We began with an 88-residue minibinder that lay with a short strand paired against the strands of its target, and with helices resting on the surface to either side. The target was signal peptidase I from Terrimonas ferruginea.

The target sequence was: MKKKLKYTFIIVISLLALWAIGQMTNAFRRLSSGGIANYPTFQNREGFFVSNLKKPSRFDFICYNANSAQFGRHAKLFRLCGLEGDKIEIRDGRLFVNDVDADKDLSLAHNYILAANEWERVKTIDTLANPFVTNTTSDSVTTYLSDKLVATHGIKCRRLTIPKDEINKGIQEQFKQSWNQDHFGPIIVPEGKYFVLGDNRSYAEDSRYTGFVDKSDYVATVLGRR

The starting binder was: SRREKINDFVKKALQDQWVFDEDDDDDLEDFLQAILNGAKKRGLLSPDATIEELVSLLNDKIVEEILVTYSRDGSSKEVKEMLRKKLQ

Modelled complex:
Amino acid sequence: MKKKLKYTFIIVISLLALWAIGQMTNAFRRLSSGGIANYPTFQNREGFFVSNLKKPSRFDFICYNANSAQFGRHAKLFRLCGLEGDKIEIRDGRLFVNDVDADKDLSLAHNYILAANEWERVKTIDTLANPFVTNTTSDSVTTYLSDKLVATHGIKCRRLTIPKDEINKGIQEQFKQSWNQDHFGPIIVPEGKYFVLGDNRSYAEDSRYTGFVDKSDYVATVLGRR
Amino acid sequence: SRREKINDFVKKALQDQWVFDEDDDDDLEDFLQAILNGAKKRGLLSPDATIEELVSLLNDKIVEEILVTYSRDGSSKEVKEMLRKKLQ
């Protein structure tokens, strides 16, 4: 009995040590998201689990380090939409991976314009309290809305897309192409790289602006949320 | 203008998806400190600029977005009051 209790304590202490090592090495870690760039899939401050023991698959969420002159090192979270060798193209705001419509199976948010009185109704439906209003006139509101929310509740609104001839300067600097967020590619993901997108497609500062993610910057794959 | 460049810089930071430790109540201050450090590196603010100086230059919409996104009950009272004062 006393030997059995001693072995039980050793096992418990060993499991706590493994858990702590897992946290320190990103083998298993609990994190929280900051911001709405992956709305509606992630809510602001949503907790989630990650592991670097899971090889990321296409359309997993990954955490990776960003080392930019602007912000220094910080971890980012976006959906892995392109593996090396994948052909990436966005046509009128819809993602195609290897010429297959990838967006049909994803829960996304986009920029919408709606009447001010319809926006008052939307505020009573969306308990997340956070698509940010991007513009307001006396009659209308422009904001980010979940596509599913719009469809499910019959929200009277129009999705905004950037016209093909409106060149994004930042994207042009990054890729040397006359593209924008809604008319992007086609481009092949280079060897050793990932291409990531936020689920809040009109909002996110993702690979369309910052370029490919180097596999050496990979930290961990999202296992589950909450 | 310098103010416009600072607000564009902060807007891009807000459009990123930041990741924090689950138990960390310092997200608001950490975000603002990262932005301050980045602005100093780009020469948009002097090397000895403060968070208060940064906040004084932000548009009201940017300040509102920062508060909604990063403010928590456990966030620094001084930082929260600084941002709220800017909106008055």
């Amino acid at each position: 009995m006393k030997k059995k209790l001693k072995y039980t304590f050793i096992i418990v202490i060993s499991l706590l040590a493994l858990w702590a090592i897992g946290q320190m090495t990103n083998a298993f870690r609990r994190l929280s998201s900051g911001g709405i760039a992956n709305y509606p899939t992630f809510q602001n401050r949503e907790g989630f689990f990650v592991s670097n023991l899971k090889k990321p698959s296409r359309f997993d969420f990954i955490c990776y380090n960003a080392n930019s002159a602007q912000f220094g090192r910080h971890a980012k979270l976006f959906r892995l939409c392109g593996l090396e060798g994948d052909k990436i193209e966005i046509r009128d705001g819809r993602l195609f991976v290897n010429d297959v419509d990838a967006d049909k199976d994803l829960s996304l948010a986009h920029n919408y314009i709606l009447a001010a009185n319809e926006w008052e109704r939307v505020k009573t439906i969306d308990t997340l309290a956070n698509p940010f209003v991007t513009n307001t006139t006396s009659d209308s509101v422009t904001t980010y809305l979940s596509d599913k929310l719009v469809a499910t509740h019959g929200i009277k609104c129009r999705r905004l897309t950037i016209p093909k001839d409106e060149i994004n300067k930042g994207i042009q600097e990054q890729f040397k192409q006359s593209w924008n967020q809604d008319h992007f590619g086609p481009i092949i993901v280079p060897e050793g790289k990932y291409f990531v997108l936020g689920d809040n497609r009109s909002y996110a500062e993702d690979s369309r602006y910052t370029g490919f993610v180097d596999k050496s910057d990979y930290v961990a794959t999202v296992l589950g949320r909450r | 203008s310098r103010r416009e460049k600072i607000n564009d810089f902060v807007k891009k930071a807000l459009q990123d998806q930041w990741v924090f430790d689950e138990d960390d109540d310092d997200d608001l201050e950490d975000f603002l400190q990262a932005i301050l450090n980045g602005a100093k590196k780009r020469g948009l603010l002097s090397p000895d600029a403060t968070i208060e100086e940064l906040v004084s230059l932000l548009n009201d919409k940017i300040v509102e977005e920062i508060l909604v996104t990063y403010s928590r009950d456990g966030s620094s009272k001084e930082v929260k009051e600084m941002l709220r004062k800017k909106l008055q």

The binder's Gln17 through Phe20 made backbone hydrogen bonds to the target, while nearby acidic residues met the target's Arg29, Arg30, Arg45 and Lys76. Every structure and change in binding here came from computer prediction, not measurement. Each design was built on, and compared with, the best one so far, which we will call the parent.

Carrying valine in place of Leu14, in the first helix, the binder was predicted to attach about as firmly as before. A backbone hydrogen bond to the target's Tyr203 gave way to a glancing contact, apparently at little cost. Leucine stayed.

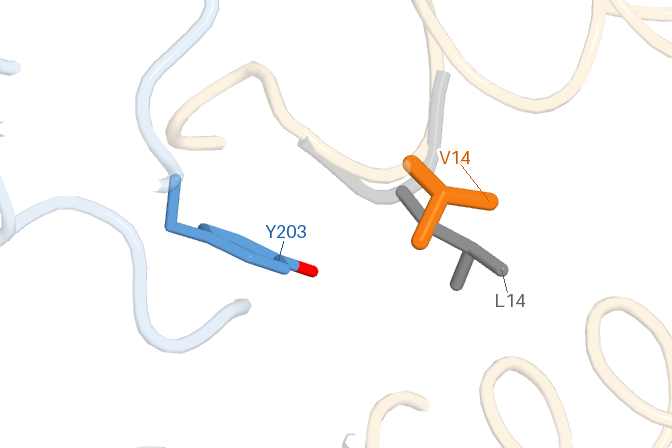
Valine (orange) in place of Leu14 (gray), beside the target's Tyr203 (blue). In every panel, a dashed line is a polar contact in that particular model; the description keeps to bonds found in a majority of the models.

According to the prediction, the design with serine in place of Asp16 bound far better than the parent. At the end of the first helix, aspartate had formed a hydrogen bond with the target's His74 and a salt bridge with its Lys76. Serine only brushed the target's Lys76, Phe78 and Glu205, while the neighboring binder residue, Gln17, traded several hydrogen bonds for one to the target's Ser33. Perhaps a small neutral group was easier to bury near Glu205 than another negative charge. This became the parent.

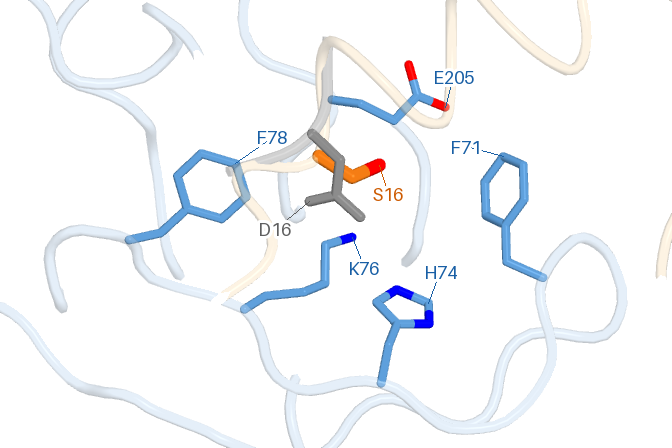
Serine in place of Asp16, among the target's His74, Lys76, Phe78 and Glu205.

The binder was next modified with glutamine in place of Glu65, in the fourth helix, and its computed affinity held roughly steady. The amide stayed against the target's Phe132 and hydrogen-bonded to the backbone of its Pro131 instead of to Tyr203. The charge seemed dispensable, but the parent was kept.

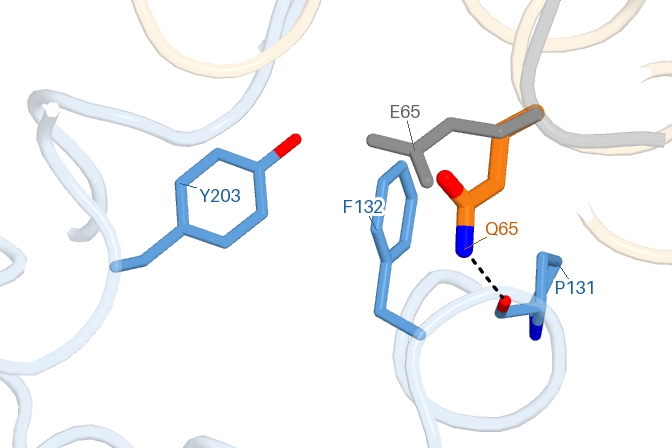
Glutamine in place of Glu65, with the target's Pro131, Phe132 and Tyr203.

What was modeled next was serine in place of Gly38, tyrosine in place of Arg42 and arginine in place of Thr69, and together they appeared to impair binding severely. In the second helix, Ser38 only grazed the target, and Tyr42 lost arginine's contact with the target's Gln70. From the fourth helix, Arg69 reached the target's Ile36, Phe132 and Tyr203, so new contacts were no guarantee of improvement.

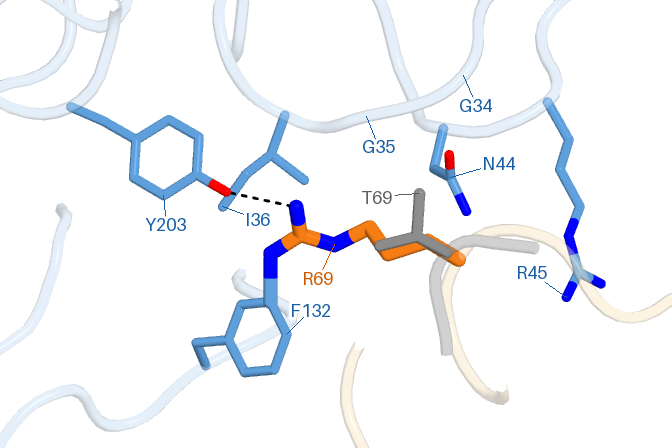
Arginine in place of Thr69, near the target's Gly35, Ile36, Asn44, Phe132 and Tyr203.

With methionine in place of Gln17, in the loop before the strand, the binder was expected to attach less firmly. Methionine occupied much the same pocket but could not reproduce glutamine's hydrogen bonds to the target's Ser33 and the backbone of its Gly35 and Ala37. That probably left polar groups without partners.

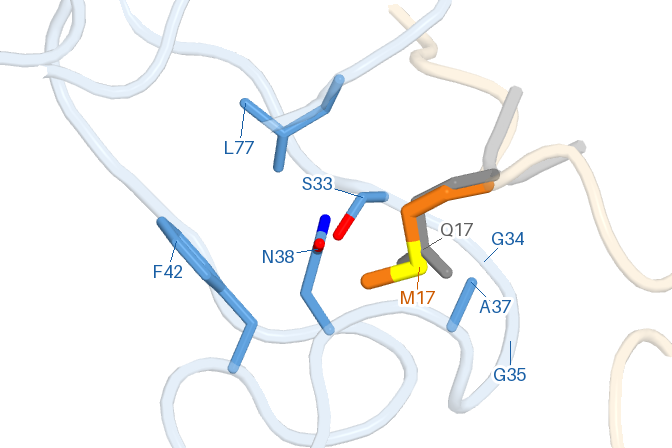
Methionine in place of Gln17, among the target's Ser33, Gly35, Ala37, Asn38 and Leu77.

The design with isoleucine in place of Phe9, glutamate in place of Arg42 and leucine in place of Glu64 was predicted to bind better than the parent. In the first helix, Ile9 kept contact with the target's Gln70 but let go of its Phe71. Glu42 loosened its contact with that same glutamine, and position 64 had no lasting target contact before or after. The contacts did not explain the gain, and all three substitutions passed into the new parent.

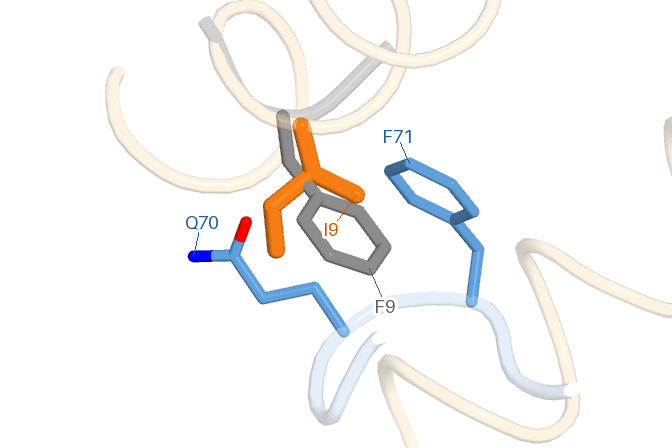
Isoleucine in place of Phe9, beside the target's Gln70 and Phe71.

The first helix then received glutamine in place of Ile9, methionine in place of Leu14 and tryptophan in place of Gln15, and predicted affinity fell sharply. Contacts at positions 9 and 14 changed little. Gln15 had rested on the target's Tyr203 and Glu205, and tryptophan spread onto its Ala204 and Tyr209 too. The ring may have been too bulky for that loop, though its effect was not isolated.

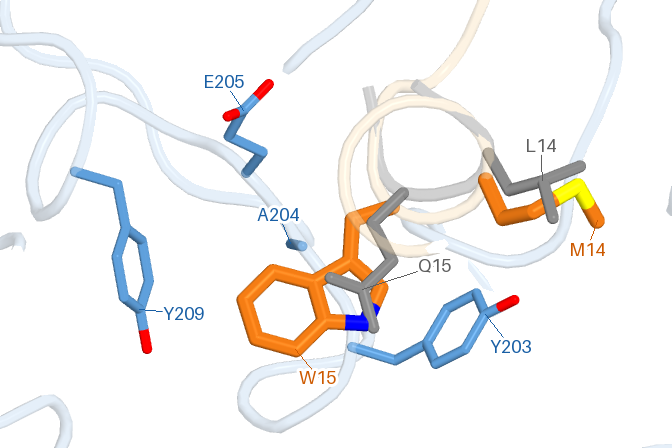
Tryptophan in place of Gln15 and methionine in place of Leu14, with the target's Tyr203, Ala204, Glu205 and Tyr209.

When phenylalanine was modeled in place of Trp18, just before the strand, binding appeared essentially unaffected. Both residues leaned on the target's Phe71 and His74 and paired backbones with its Gly34, suggesting that a smaller aromatic ring sufficed. The parent kept tryptophan.

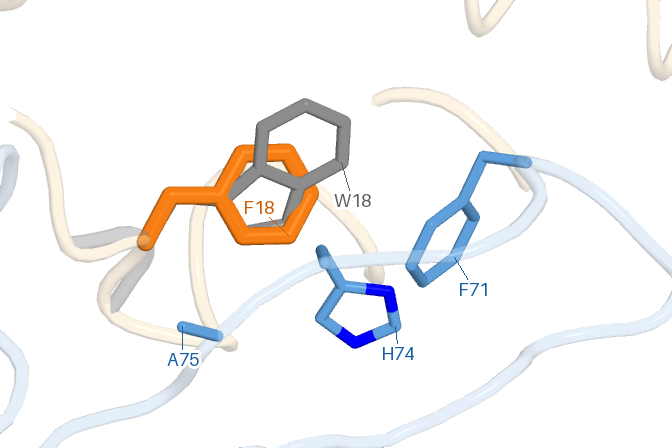
Phenylalanine in place of Trp18, with the target's Phe71, His74 and Ala75.

Carrying phenylalanine in place of both Trp18 and Val68, plus valine in place of Thr69, the binder was predicted to hold on about equally well. Phe18 behaved as before, Phe68 extended to the target's Leu128, and Val69 lost a backbone hydrogen bond to the target's Asn44. Gains and losses may have canceled, and nothing was carried forward.

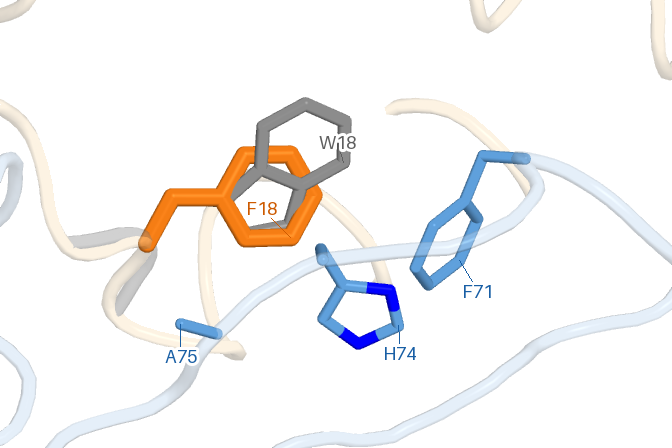
Phenylalanine in place of Trp18 in the combined design, near the target's Phe71, His74 and Ala75.

In the prediction, the design with lysine in place of Leu14 bound worse than the parent. Both side chains merely skimmed the target. The binder's Glu65 lost its hydrogen bond to the target's Tyr203, but that loss had been harmless earlier, so the contacts gave no clear answer. Since valine had been tolerated, this position may prefer a nonpolar side chain.

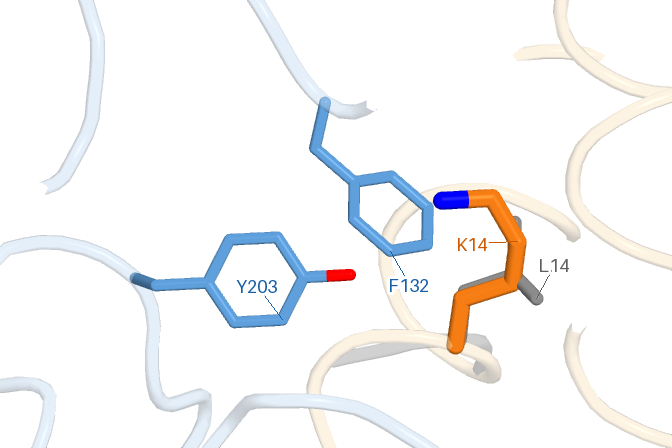
Lysine in place of Leu14, with the target's Phe132 and Tyr203.

The next modification put arginine in place of both Ala13 and Gln15, and glutamate in place of Asp21, and computed affinity dropped steeply. Arg13 still met the target's Phe71, Arg15 its Tyr203 and Glu205, and Glu21, on the strand, still formed a salt bridge with its Arg29. With those partners unchanged the cause was unclear, although two long cations might have crowded the first helix.

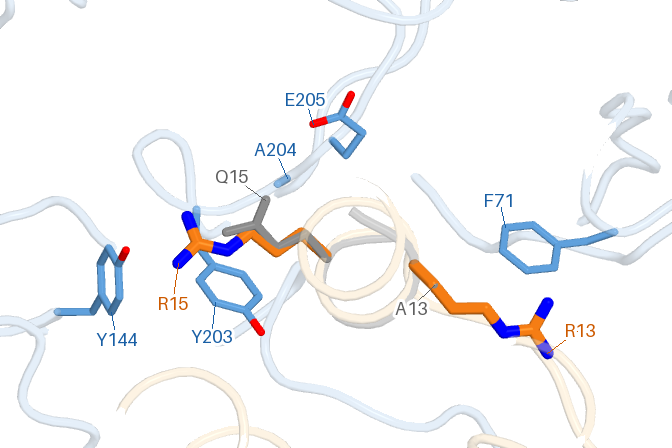
Arginine in place of Gln15 and Ala13, near the target's Phe71, Tyr203 and Glu205.

Modeling isoleucine in place of Lys12, also in the first helix, seemed to leave binding where it was. Isoleucine retained contact with the target's Glu205 and added its Phe71, which suggested that a positive charge was not essential here. The parent stood.

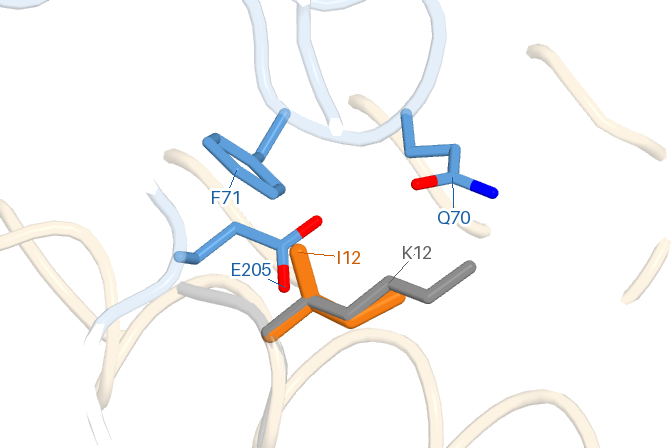
Isoleucine in place of Lys12, with the target's Gln70, Phe71 and Glu205.

With tyrosine in place of Ala13, lysine in place of Gln15 and threonine in place of Phe20, the binder was expected to attach far less firmly. Tyr13 stayed on the target's Phe71, and Lys15 on its Tyr203 and Glu205. Thr20 preserved the strand pairing but lost the ring's contacts with the target's Ser32, Ser33, Gly34 and Arg45, and the binder's Asp27 lost its salt bridge to that arginine. Uncovering this patch plausibly contributed.

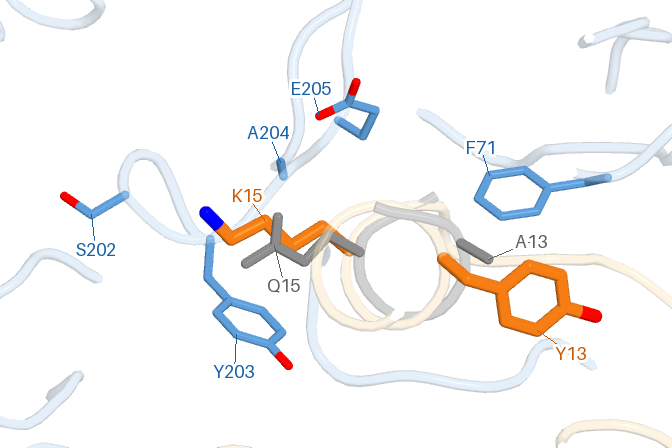
Lysine in place of Gln15 and tyrosine in place of Ala13, near the target's Phe71, Tyr203 and Glu205.

The design with glutamine in place of Lys12, glutamate in place of Gln17 and lysine in place of Thr69 bound, by prediction, far worse than the parent. Gln12 remained against the target's Glu205, and Lys69 added a hydrogen bond to the backbone of its Gly34. Glu17 lost the one to the target's Gly35. A carboxylate cannot donate hydrogen bonds and is costly to bury, making it a reasonable but unproven suspect.

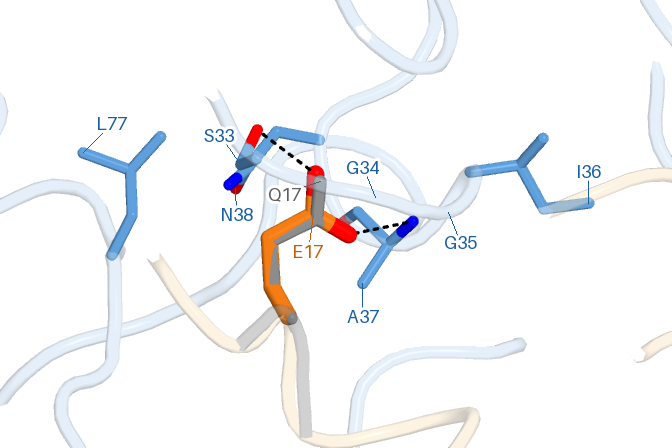
Glutamate in place of Gln17, among the target's Ser33, Gly35, Ala37, Asn38 and Leu77.

The binder then took tryptophan in place of Gln15, asparagine in place of Val68 and glutamate in place of Arg72, and its predicted affinity fell a long way. Trp15 again spread onto the target's Ala204, while Asn68 gave up a nonpolar contact with its Phe132. In the loop after the fourth helix, Glu72 removed a positive charge from beside the target's Arg45 but formed no salt bridge with it. Any of the three could have contributed.

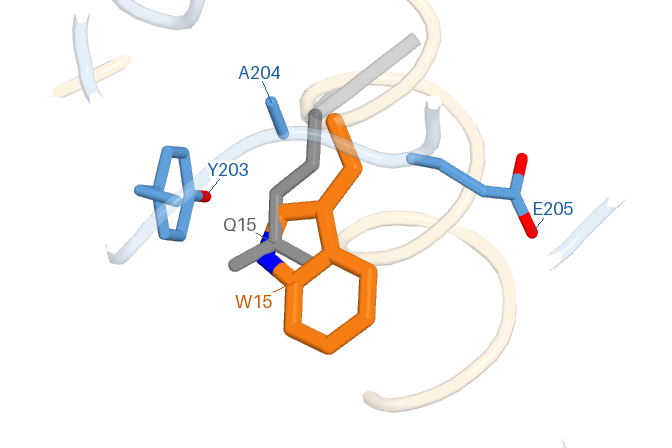
Tryptophan in place of Gln15, with the target's Tyr203, Ala204 and Glu205.

Modeled together, lysine in place of Leu14, arginine in place of Lys61 and isoleucine in place of Arg72 appeared to impair binding. In the fourth helix, Arg61 lost lysine's hydrogen bonds to the backbone of the target's Val133 and Thr134, and Ile72 scarcely reached the target's Arg45. Lys14 had been unfavorable alone, so it might have accounted for the decline.

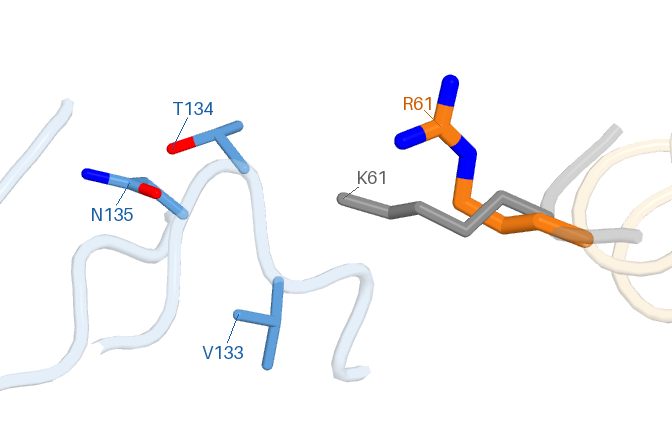
Arginine in place of Lys61, near the target's Val133, Thr134 and Asn135.

The best design overall therefore carried serine in place of Asp16, isoleucine in place of Phe9, glutamate in place of Arg42 and leucine in place of Glu64. It was predicted to bind far better than the starting design, with a confidently modeled interface.

Its sequence was: SRREKINDIVKKALQSQWVFDEDDDDDLEDFLQAILNGAKKEGLLSPDATIEELVSLLNDKIVLEILVTYSRDGSSKEVKEMLRKKLQ

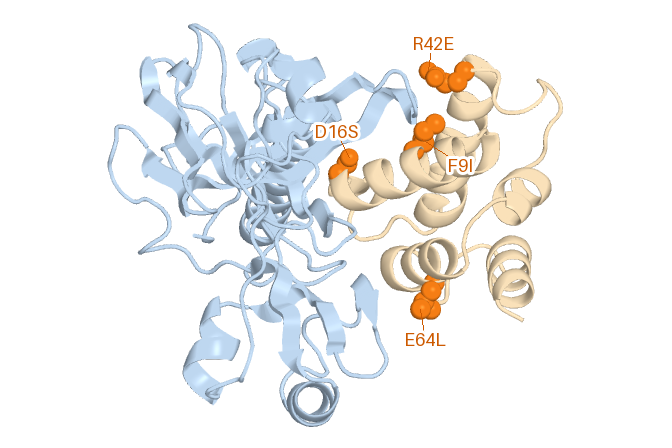
The final complex, with the target pale blue, the binder pale orange and the substituted side chains as orange spheres.

So what did this target want? The predictions favored a binder whose residues 17 to 20 paired with the target's backbone, with glutamine's neutral amide at 17, an aromatic ring at 18, and nonpolar Val19 and Phe20 left in place. Acidic residues at binder positions 21, 22 and 27 faced target arginines, although their value was never tested alone. The clearest single gain came from small, neutral serine at 16, even at the price of a salt bridge, while Ile9, Glu42 and Leu64 were favored as a group. Positions 12 and 65 each tolerated losing their charge.

The predictions argued against methionine at 17 and lysine at 14. Less certainly, since these substitutions always came with others, they also argued against glutamate at 17, bulky residues at 13, long cations at 69, threonine at 20, and tryptophan, arginine or lysine in place of Gln15.